The target was a Puccinia protein containing an RlpA-like double-psi beta-barrel domain: MISASPIPKHDRLERRYNGMATWFYPKVGACGDTNSKADYIVAMNHAQYGTGELCHKSVVIVNVDSGKSVVATIEDECPECDYGSLDLSPAVFQELGELKTGILPITWDWA

The starting binder was an 86-residue miniprotein: QLSSSVRFTKDGNTLEFEKVGDRLKIYVNGVKVVDVLRSEFDESKLEIHVNKDGATVFYRDPNGNLLVSVPISQDDAEELDDWLNQ

This is the structural model for those sequences.
């Protein structure tokens, strides 16, 4: 048997989760706060949102195509988002790409 | 005047929101699916979600049943958001 050396795990771009980013118009969120388009907030996909234990925690989000990144706070739930995907406030999405694009490939982790 | 409304049509489907006095009403294809006091309307159950193909409006009742799932254009989503914030 021939075995290869382990690959180092200290890649700076490695993130725990990956999926797609879309965006939404904030209002009263599942975490109970009212937010606006200018607030740096995220709606977490339904599967990871759970019962709200993640509310107010911060995530770092990276657009995998450009390498642009942003930090934002979980303030809502996205029932229609698949596991690993996030719905972003306009302010957060615009840090990563243009609103008209509507969807971006992302990776993300806890901030 | 005590009433205001917005109405959107896309791909043969019509979504209408109406404020009449202190009530908020939502119609999908002419069928009234929501009729509540504005003070009792749970905004956390309303989502205006945008992807590459436009927007979709979702609204769920307290039991999680999906009462509204209607595609609209991204421009109409902006108009709906503005109207809701008035």
């Amino acid at each position: 048997m021939i075995s290869a050396s382990p690959i180092p795990k200290h890649d700076r771009l490695e993130r725990r989760y990956n999926g797609m980013a879309t965006w939404f118009y904030p209002k009263v969120g599942a975490c109970g706060d009212t937010n606006s388009k200018a607030d740096y907030i995220v709606a977490m996909n339904h599967a990871q949102y759970g019962t709200g234990e993640l509310c107010h925690k911060s995530v770092v989000i990276v657009n995998v195509d450009s390498g642009k990144s942003v930090v934002a706070t979980i303030e809502d739930e996205c029932p229609e988002c698949d596991y690993g995907s996030l719905d972003l406030s306009p302010a957060v999405f615009q840090e990563l790409g243009e609103l008209k694009t509507g969807i971006l490939p992302i990776t993300w982790d806890w901030a | 005047q005590l009433s205001s409304s917005v109405r959107f049509t896309k791909d043969g489907n019509t979504l209408e929101f109406e404020k009449v006095g202190d009530r908020l009403k939502i119609y999908v294809n002419g069928v009234k699916v929501v009729d509540v006091l504005r003070s009792e309307f749970d905004e956390s159950k309303l989502e205006i979600h945008v992807n590459k193909d436009g927007a979709t409006v979702f609204y769920r009742d307290p039991n999680g049943n999906l009462l509204v799932s209607v595609p609209i254009s991204q421009d109409d989503a902006e108009e709906l958001d503005d109207w809701l914030n008035q």

The site centred on target residues T22 to Y25, whose backbone paired with the binder's fifth strand. Nearby on the target lay an acidic patch of D76, E80 and D87, a loop bearing K27 and V28, and the stretch from K100 to I103. Every structure and change in binding described here was computed, not measured.

## Step 1: D81A/L84I

We begin in the binder's helix, where D81 lay against target Y25 and formed a salt bridge with K27, which binder L84 only grazed. D81A/L84I was expected to hurt badly. No reliable complex emerged, perhaps because alanine cannot pair with lysine's charge.

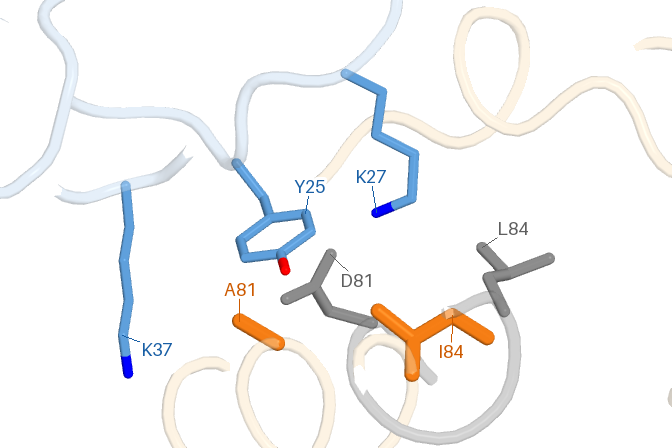
D81A/L84I near target Y25, K27 and K37, with old side chains gray, new ones orange and target residues blue. In every panel, a dashed line is a polar contact in that particular model; the text follows the consensus of the predictions, so the two can differ.

## Step 2: K52R/F58H

Binder K52 rested on target I103, and binder F58 on target E80. The pair K52R/F58H was expected to hurt. Arginine still touched I103 and histidine hydrogen-bonded to E80, but binder R60 lost its salt bridge to that glutamate, possibly a poor trade.

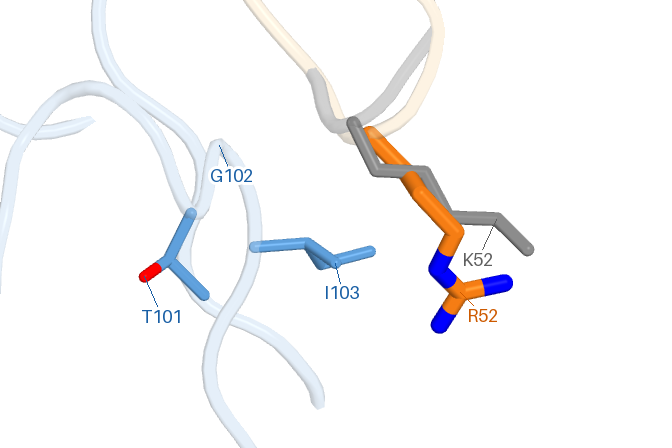
K52R beside target T101, G102 and I103.

## Step 3: L46R/R60N

L46R/R60N replaced a leucine touching target K27 and an arginine contacting target P79 and E80. A large loss in binding was expected, and the model could not place the binder confidently. Putting arginine beside a lysine and removing a salt bridge may both have counted.

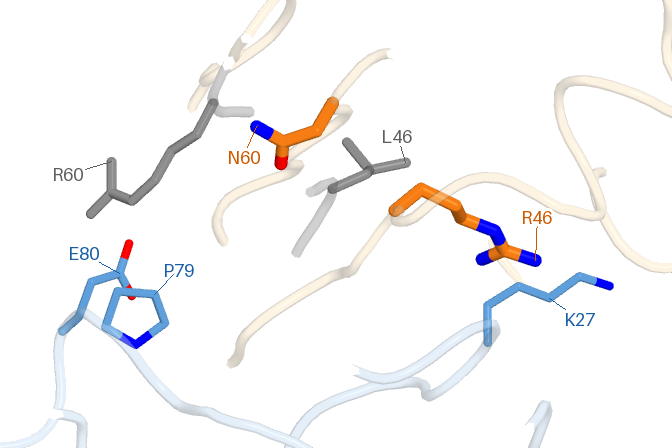
L46R/R60N with target K27, P79 and E80.

## Step 4: E43L/D81E

Binder E43 touched target V28, while binder D81 held target Y25 and K27. E43L/D81E was expected to hurt considerably. Leucine moved onto K27 and the longer acid kept both partners, while binder E78 lost target Y25 and K37. These shifts did not clearly explain so large a drop.

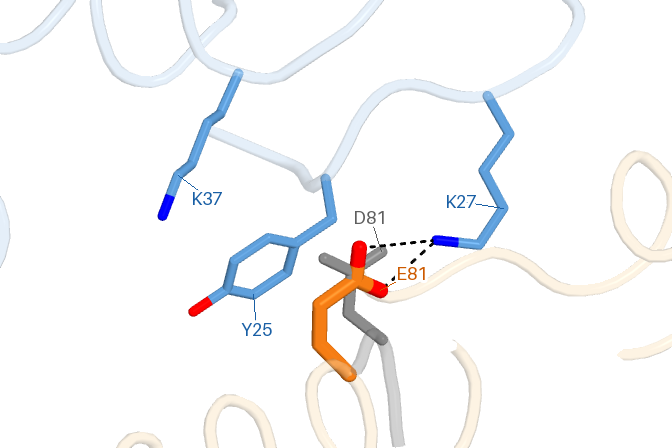
D81E among target Y25, K27 and K37.

## Step 5: N51Q/K52F

At the end of the binder's pairing strand, N51 brushed target T22 and G102, and K52 met target I103. Little change was expected from N51Q/K52F, so the starting design remained the current lead. Both new residues touched I103, glutamine also reached T22, and F52 made a backbone hydrogen bond with G102. Binder Q74 left target W23, perhaps offsetting these gains.

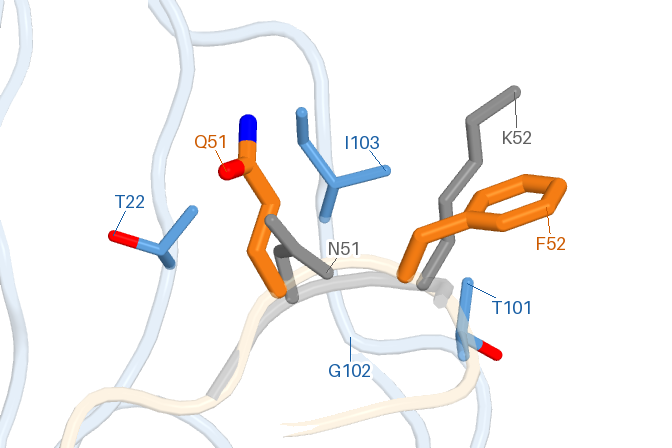
N51Q/K52F near target T22, G102 and I103.

## Step 6: E43L/H49L

E43L/H49L changed the glutamate on target V28 and a histidine that touched target T22 and hydrogen-bonded to D87. The edits were expected to hurt greatly, leaving no trustworthy arrangement. Leucine cannot donate that hydrogen bond, though E43L had now featured in both this setback and step 4.

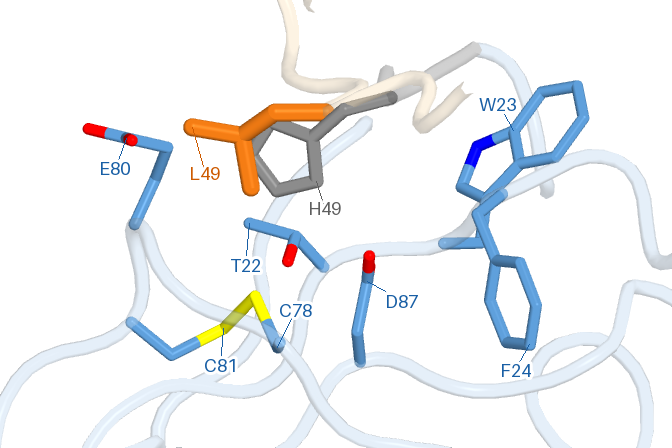
H49L overlaid on the current lead's pose, near target T22 and D87.

## Step 7: I48Y/A77I

Binder I48 and A77 both sat against target Y25, with I48 also bonding to its backbone. With I48Y/A77I, a severe loss was expected. The docking became uncertain, plausibly because two larger side chains crowded one ring.

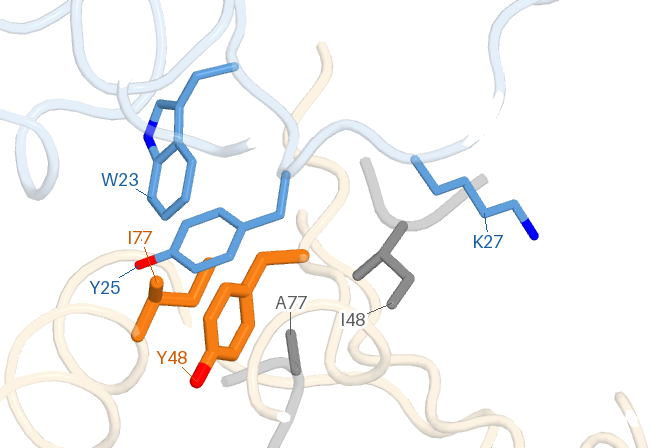
I48Y/A77I around target W23, Y25 and K27.

## Step 8: H49R/F58Y

Next came H49R/F58Y, at the histidine contacting target T22 and D87 and the phenylalanine on target E80. This was expected to help, and it became the current lead. Arginine hydrogen-bonded to T22, reached target C78 and E80, and formed a salt bridge with D87, while tyrosine stayed on E80. A long, positive side chain probably suited the acidic patch, although the edits were not tested separately.

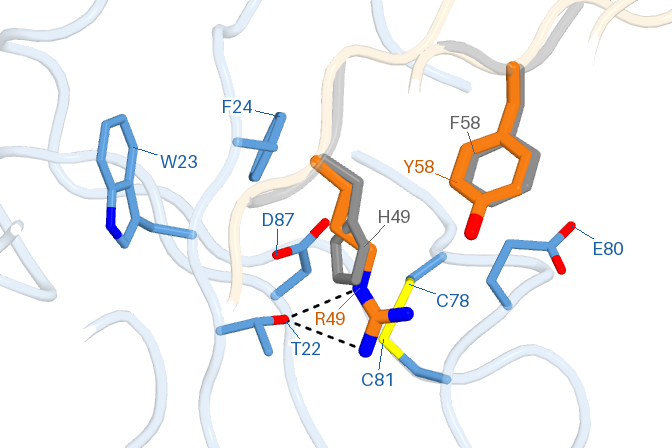
H49R/F58Y with target T22, C78, E80 and D87.

## Step 9: N51Y/K52G

Binder N51 still only skimmed target T22 and G102, and binder K52 lay on target I103. N51Y/K52G was expected to help, and both edits were carried forward. Tyrosine settled on T22, glycine's backbone bonded to G102, and binder Q74 exchanged target W23 for a hydrogen bond to K100's backbone. The snugger strand end may have outweighed the loss of binder R49's salt bridge and of binder V50's contact with target Y25.

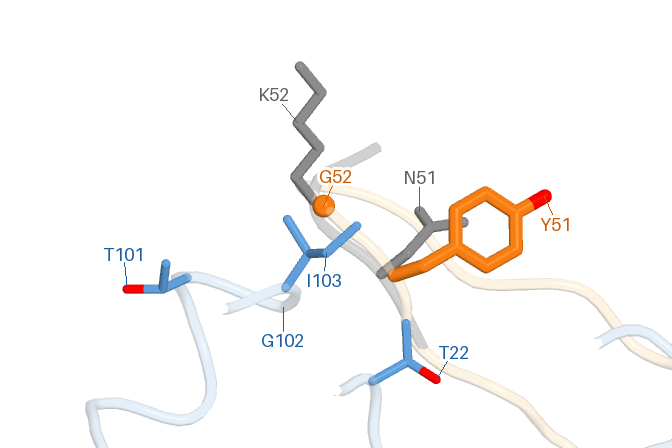
N51Y/K52G beside target T22, G102 and I103.

## Step 10: V50Y/G52K

Binder V50 leaned on target W23 and paired with its backbone, as binder G52 did with G102's. V50Y/G52K was expected to hurt heavily. No dependable complex formed, suggesting that the added bulk interfered with backbone pairing.

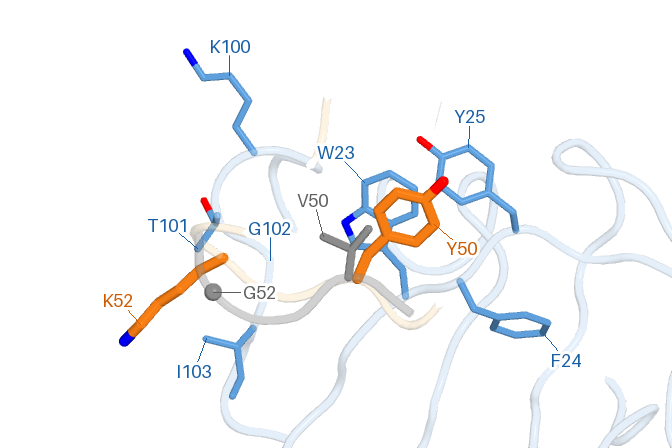
V50Y/G52K overlaid on the current lead's pose, near target W23, G102 and I103.

## Step 11: G52D/Y58I

G52D/Y58I altered the glycine bonded to target G102 and the tyrosine covering target E80. The expected harm was large, and the binder's position was unresolved. Losing glycine's flexibility, the aromatic ring, or both could have been responsible.

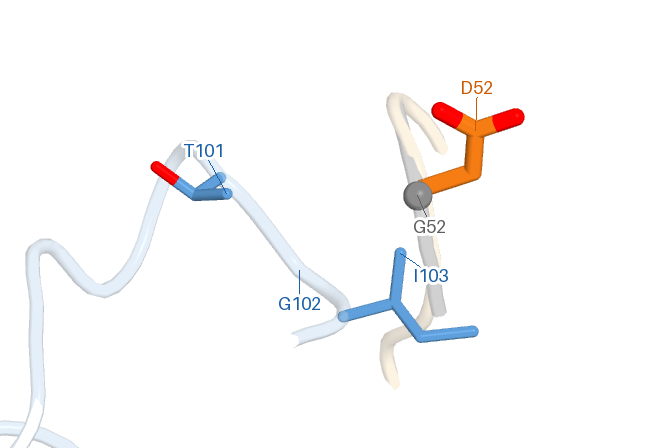
G52D next to target T101, G102 and I103.

## Step 12: E47K/R60Y

Binder E47 sat near the like charge of target D87, and binder R60 formed a salt bridge with target E80. E47K/R60Y was expected to make little difference and was not kept. Lysine touched target F24 and bonded to E77's backbone, while tyrosine met target P79 and hydrogen-bonded to E80. Relief from repulsion may have balanced the lost salt bridge.

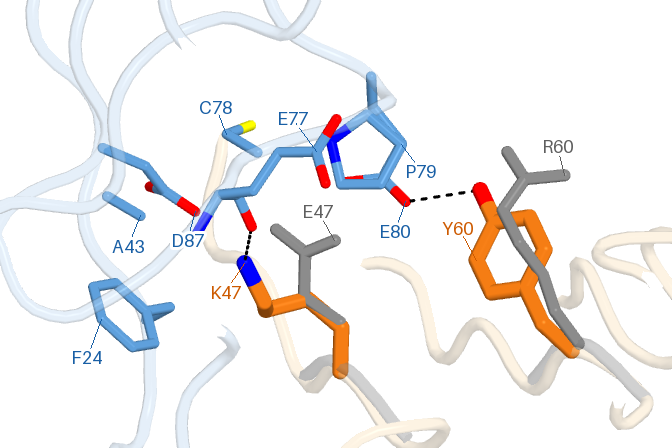
E47K/R60Y among target F24, E77, P79, E80 and D87.

## Step 13: G52K/Y58R

The binder's contacts with target G102 and E80 were edited again, through G52K/Y58R. This pair was expected to hurt substantially. Arginine stayed on E80 and binder R49 regained its bridge to target D87, but lysine traded the G102 bond for contact with target I103, and binder Y51 left target T22. Loosening of the strand end was a plausible cause.

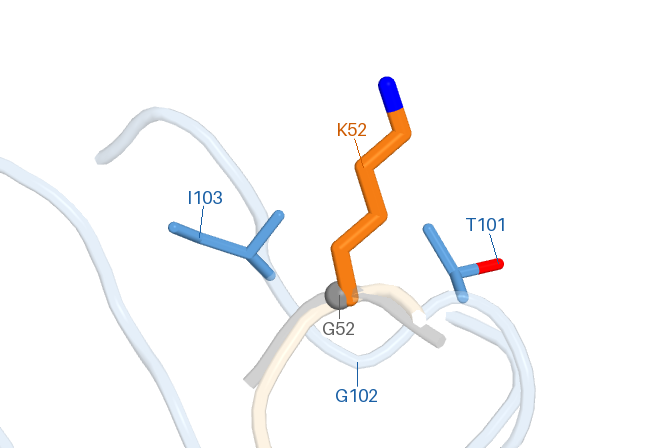
G52K near target T101, G102 and I103.

## Step 14: R49H/Q74Y

Binder R49 spanned target T22, C78, E80 and D87, while binder Q74 bonded to target K100's backbone. A steep decline was expected for R49H/Q74Y. Histidine kept only T22, tyrosine lay on target W23 and K100 without the hydrogen bond, and binder E78 lost its bonds to target Y25 and K37. Withdrawal from the acidic patch probably contributed.

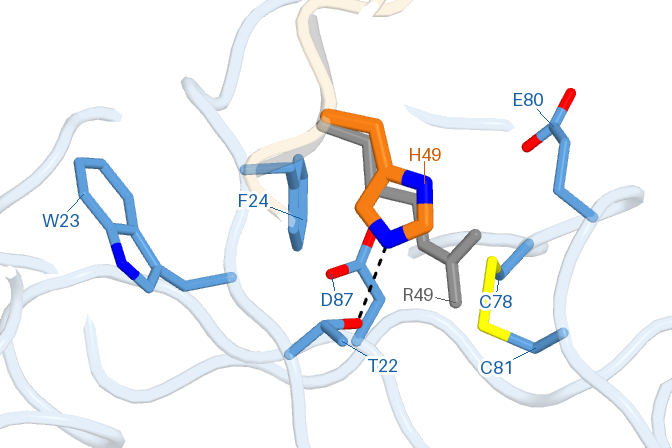
R49H with target T22, C78, E80 and D87.

## Step 15: E47R/E78K

Binder E47 still faced target D87, and binder E78 hydrogen-bonded to target Y25 and formed a salt bridge with K37. E47R/E78K was expected to help, giving a new current lead. Arginine bridged to target D76, E80 and D87, touched F24 and C78, and bonded to E77's backbone. Binder K78 hardly reached Y25 and binder A77 left it, so the gain likely came from arginine, whose broad charged tip made bridges that lysine had not in step 12.

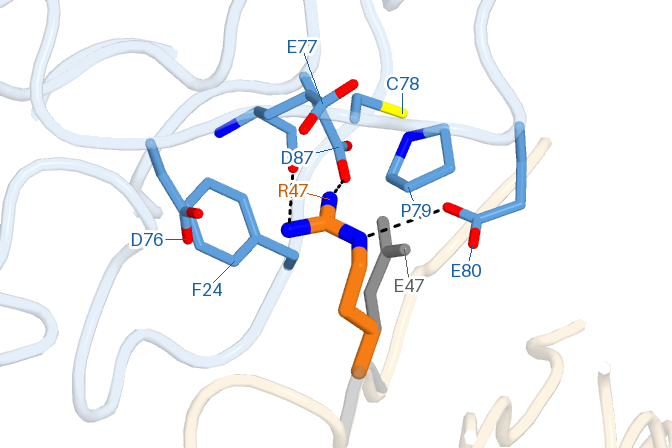
E47R among target F24, D76, E77, C78, E80 and D87.

## Step 16: I48G/Y51H

Binder I48 packed and paired with target Y25, while binder Y51 now covered target T22 and I103. I48G/Y51H was expected to hurt severely. No credible pose was found, perhaps because glycine removed packing and made the strand more flexible.

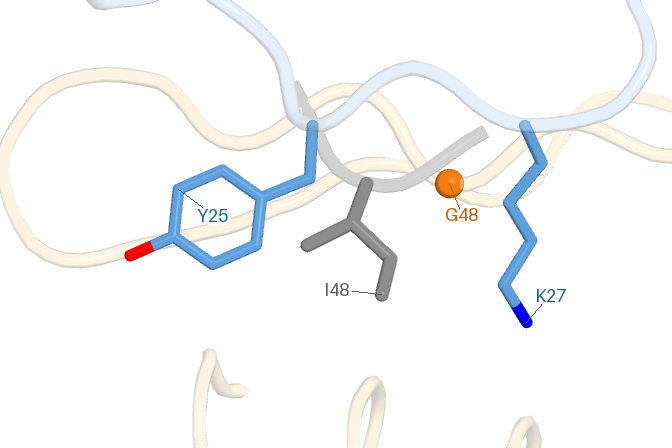
I48G beside target Y25 and K27.

## Step 17: S44Y/L46K

Binder S44 touched target V28, and binder L46 touched target K27. For S44Y/L46K, the expected damage was large. The binder shifted, neither new residue held a steady contact, binder E43 left V28, and binder R47 lost target C78 and its bridge to E80. As in step 3, a positive charge near K27 may have been repelled.

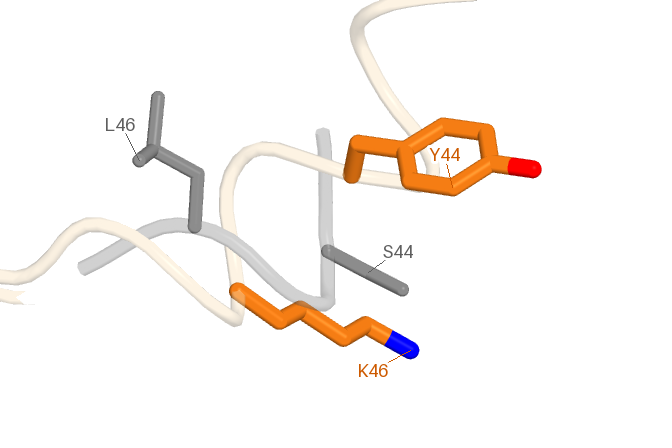
S44Y/L46K, with the old binder overlaid on the new pose.

## What this target wants

The best design came from step 15 and carried E47R/H49R/N51Y/K52G/F58Y/E78K. It had a confidently modelled interface and was expected to bind far better than the start.

Its sequence was: QLSSSVRFTKDGNTLEFEKVGDRLKIYVNGVKVVDVLRSEFDESKLRIRVYGDGATVYYRDPNGNLLVSVPISQDDAKELDDWLNQ

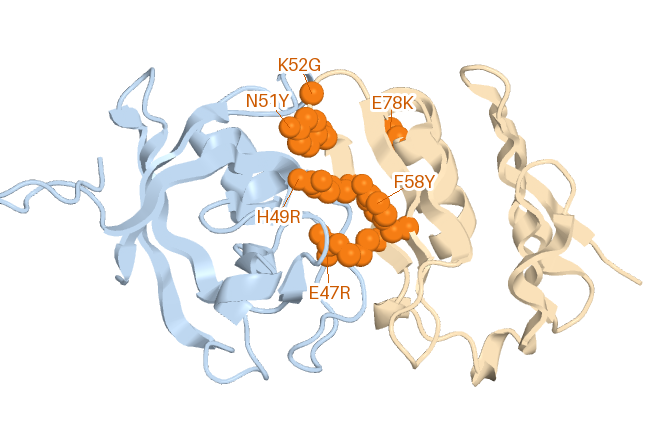
The final complex, with the target pale blue, the binder pale orange and changed side chains as orange spheres.

The predictions favored a binder strand paired with target W23 and Y25 through medium-sized hydrophobic residues, V50 and I48. They favored arginines at binder positions 47 and 49 facing the acidic patch, with binder Y58 and R60 on target E80. At the strand's end, they preferred tyrosine at 51 against target T22 and I103, followed by glycine bonded to target G102. Binder L46 and D81 remained on target K27, and binder Q74 on K100's backbone.

Because edits came in pairs, the cautions are inferences. The predictions argued against an acid at binder position 47, a positive charge at 46, much larger or smaller residues at 48, extra bulk at 50, and giving up the glycine at 52 or the aromatic ring at 58.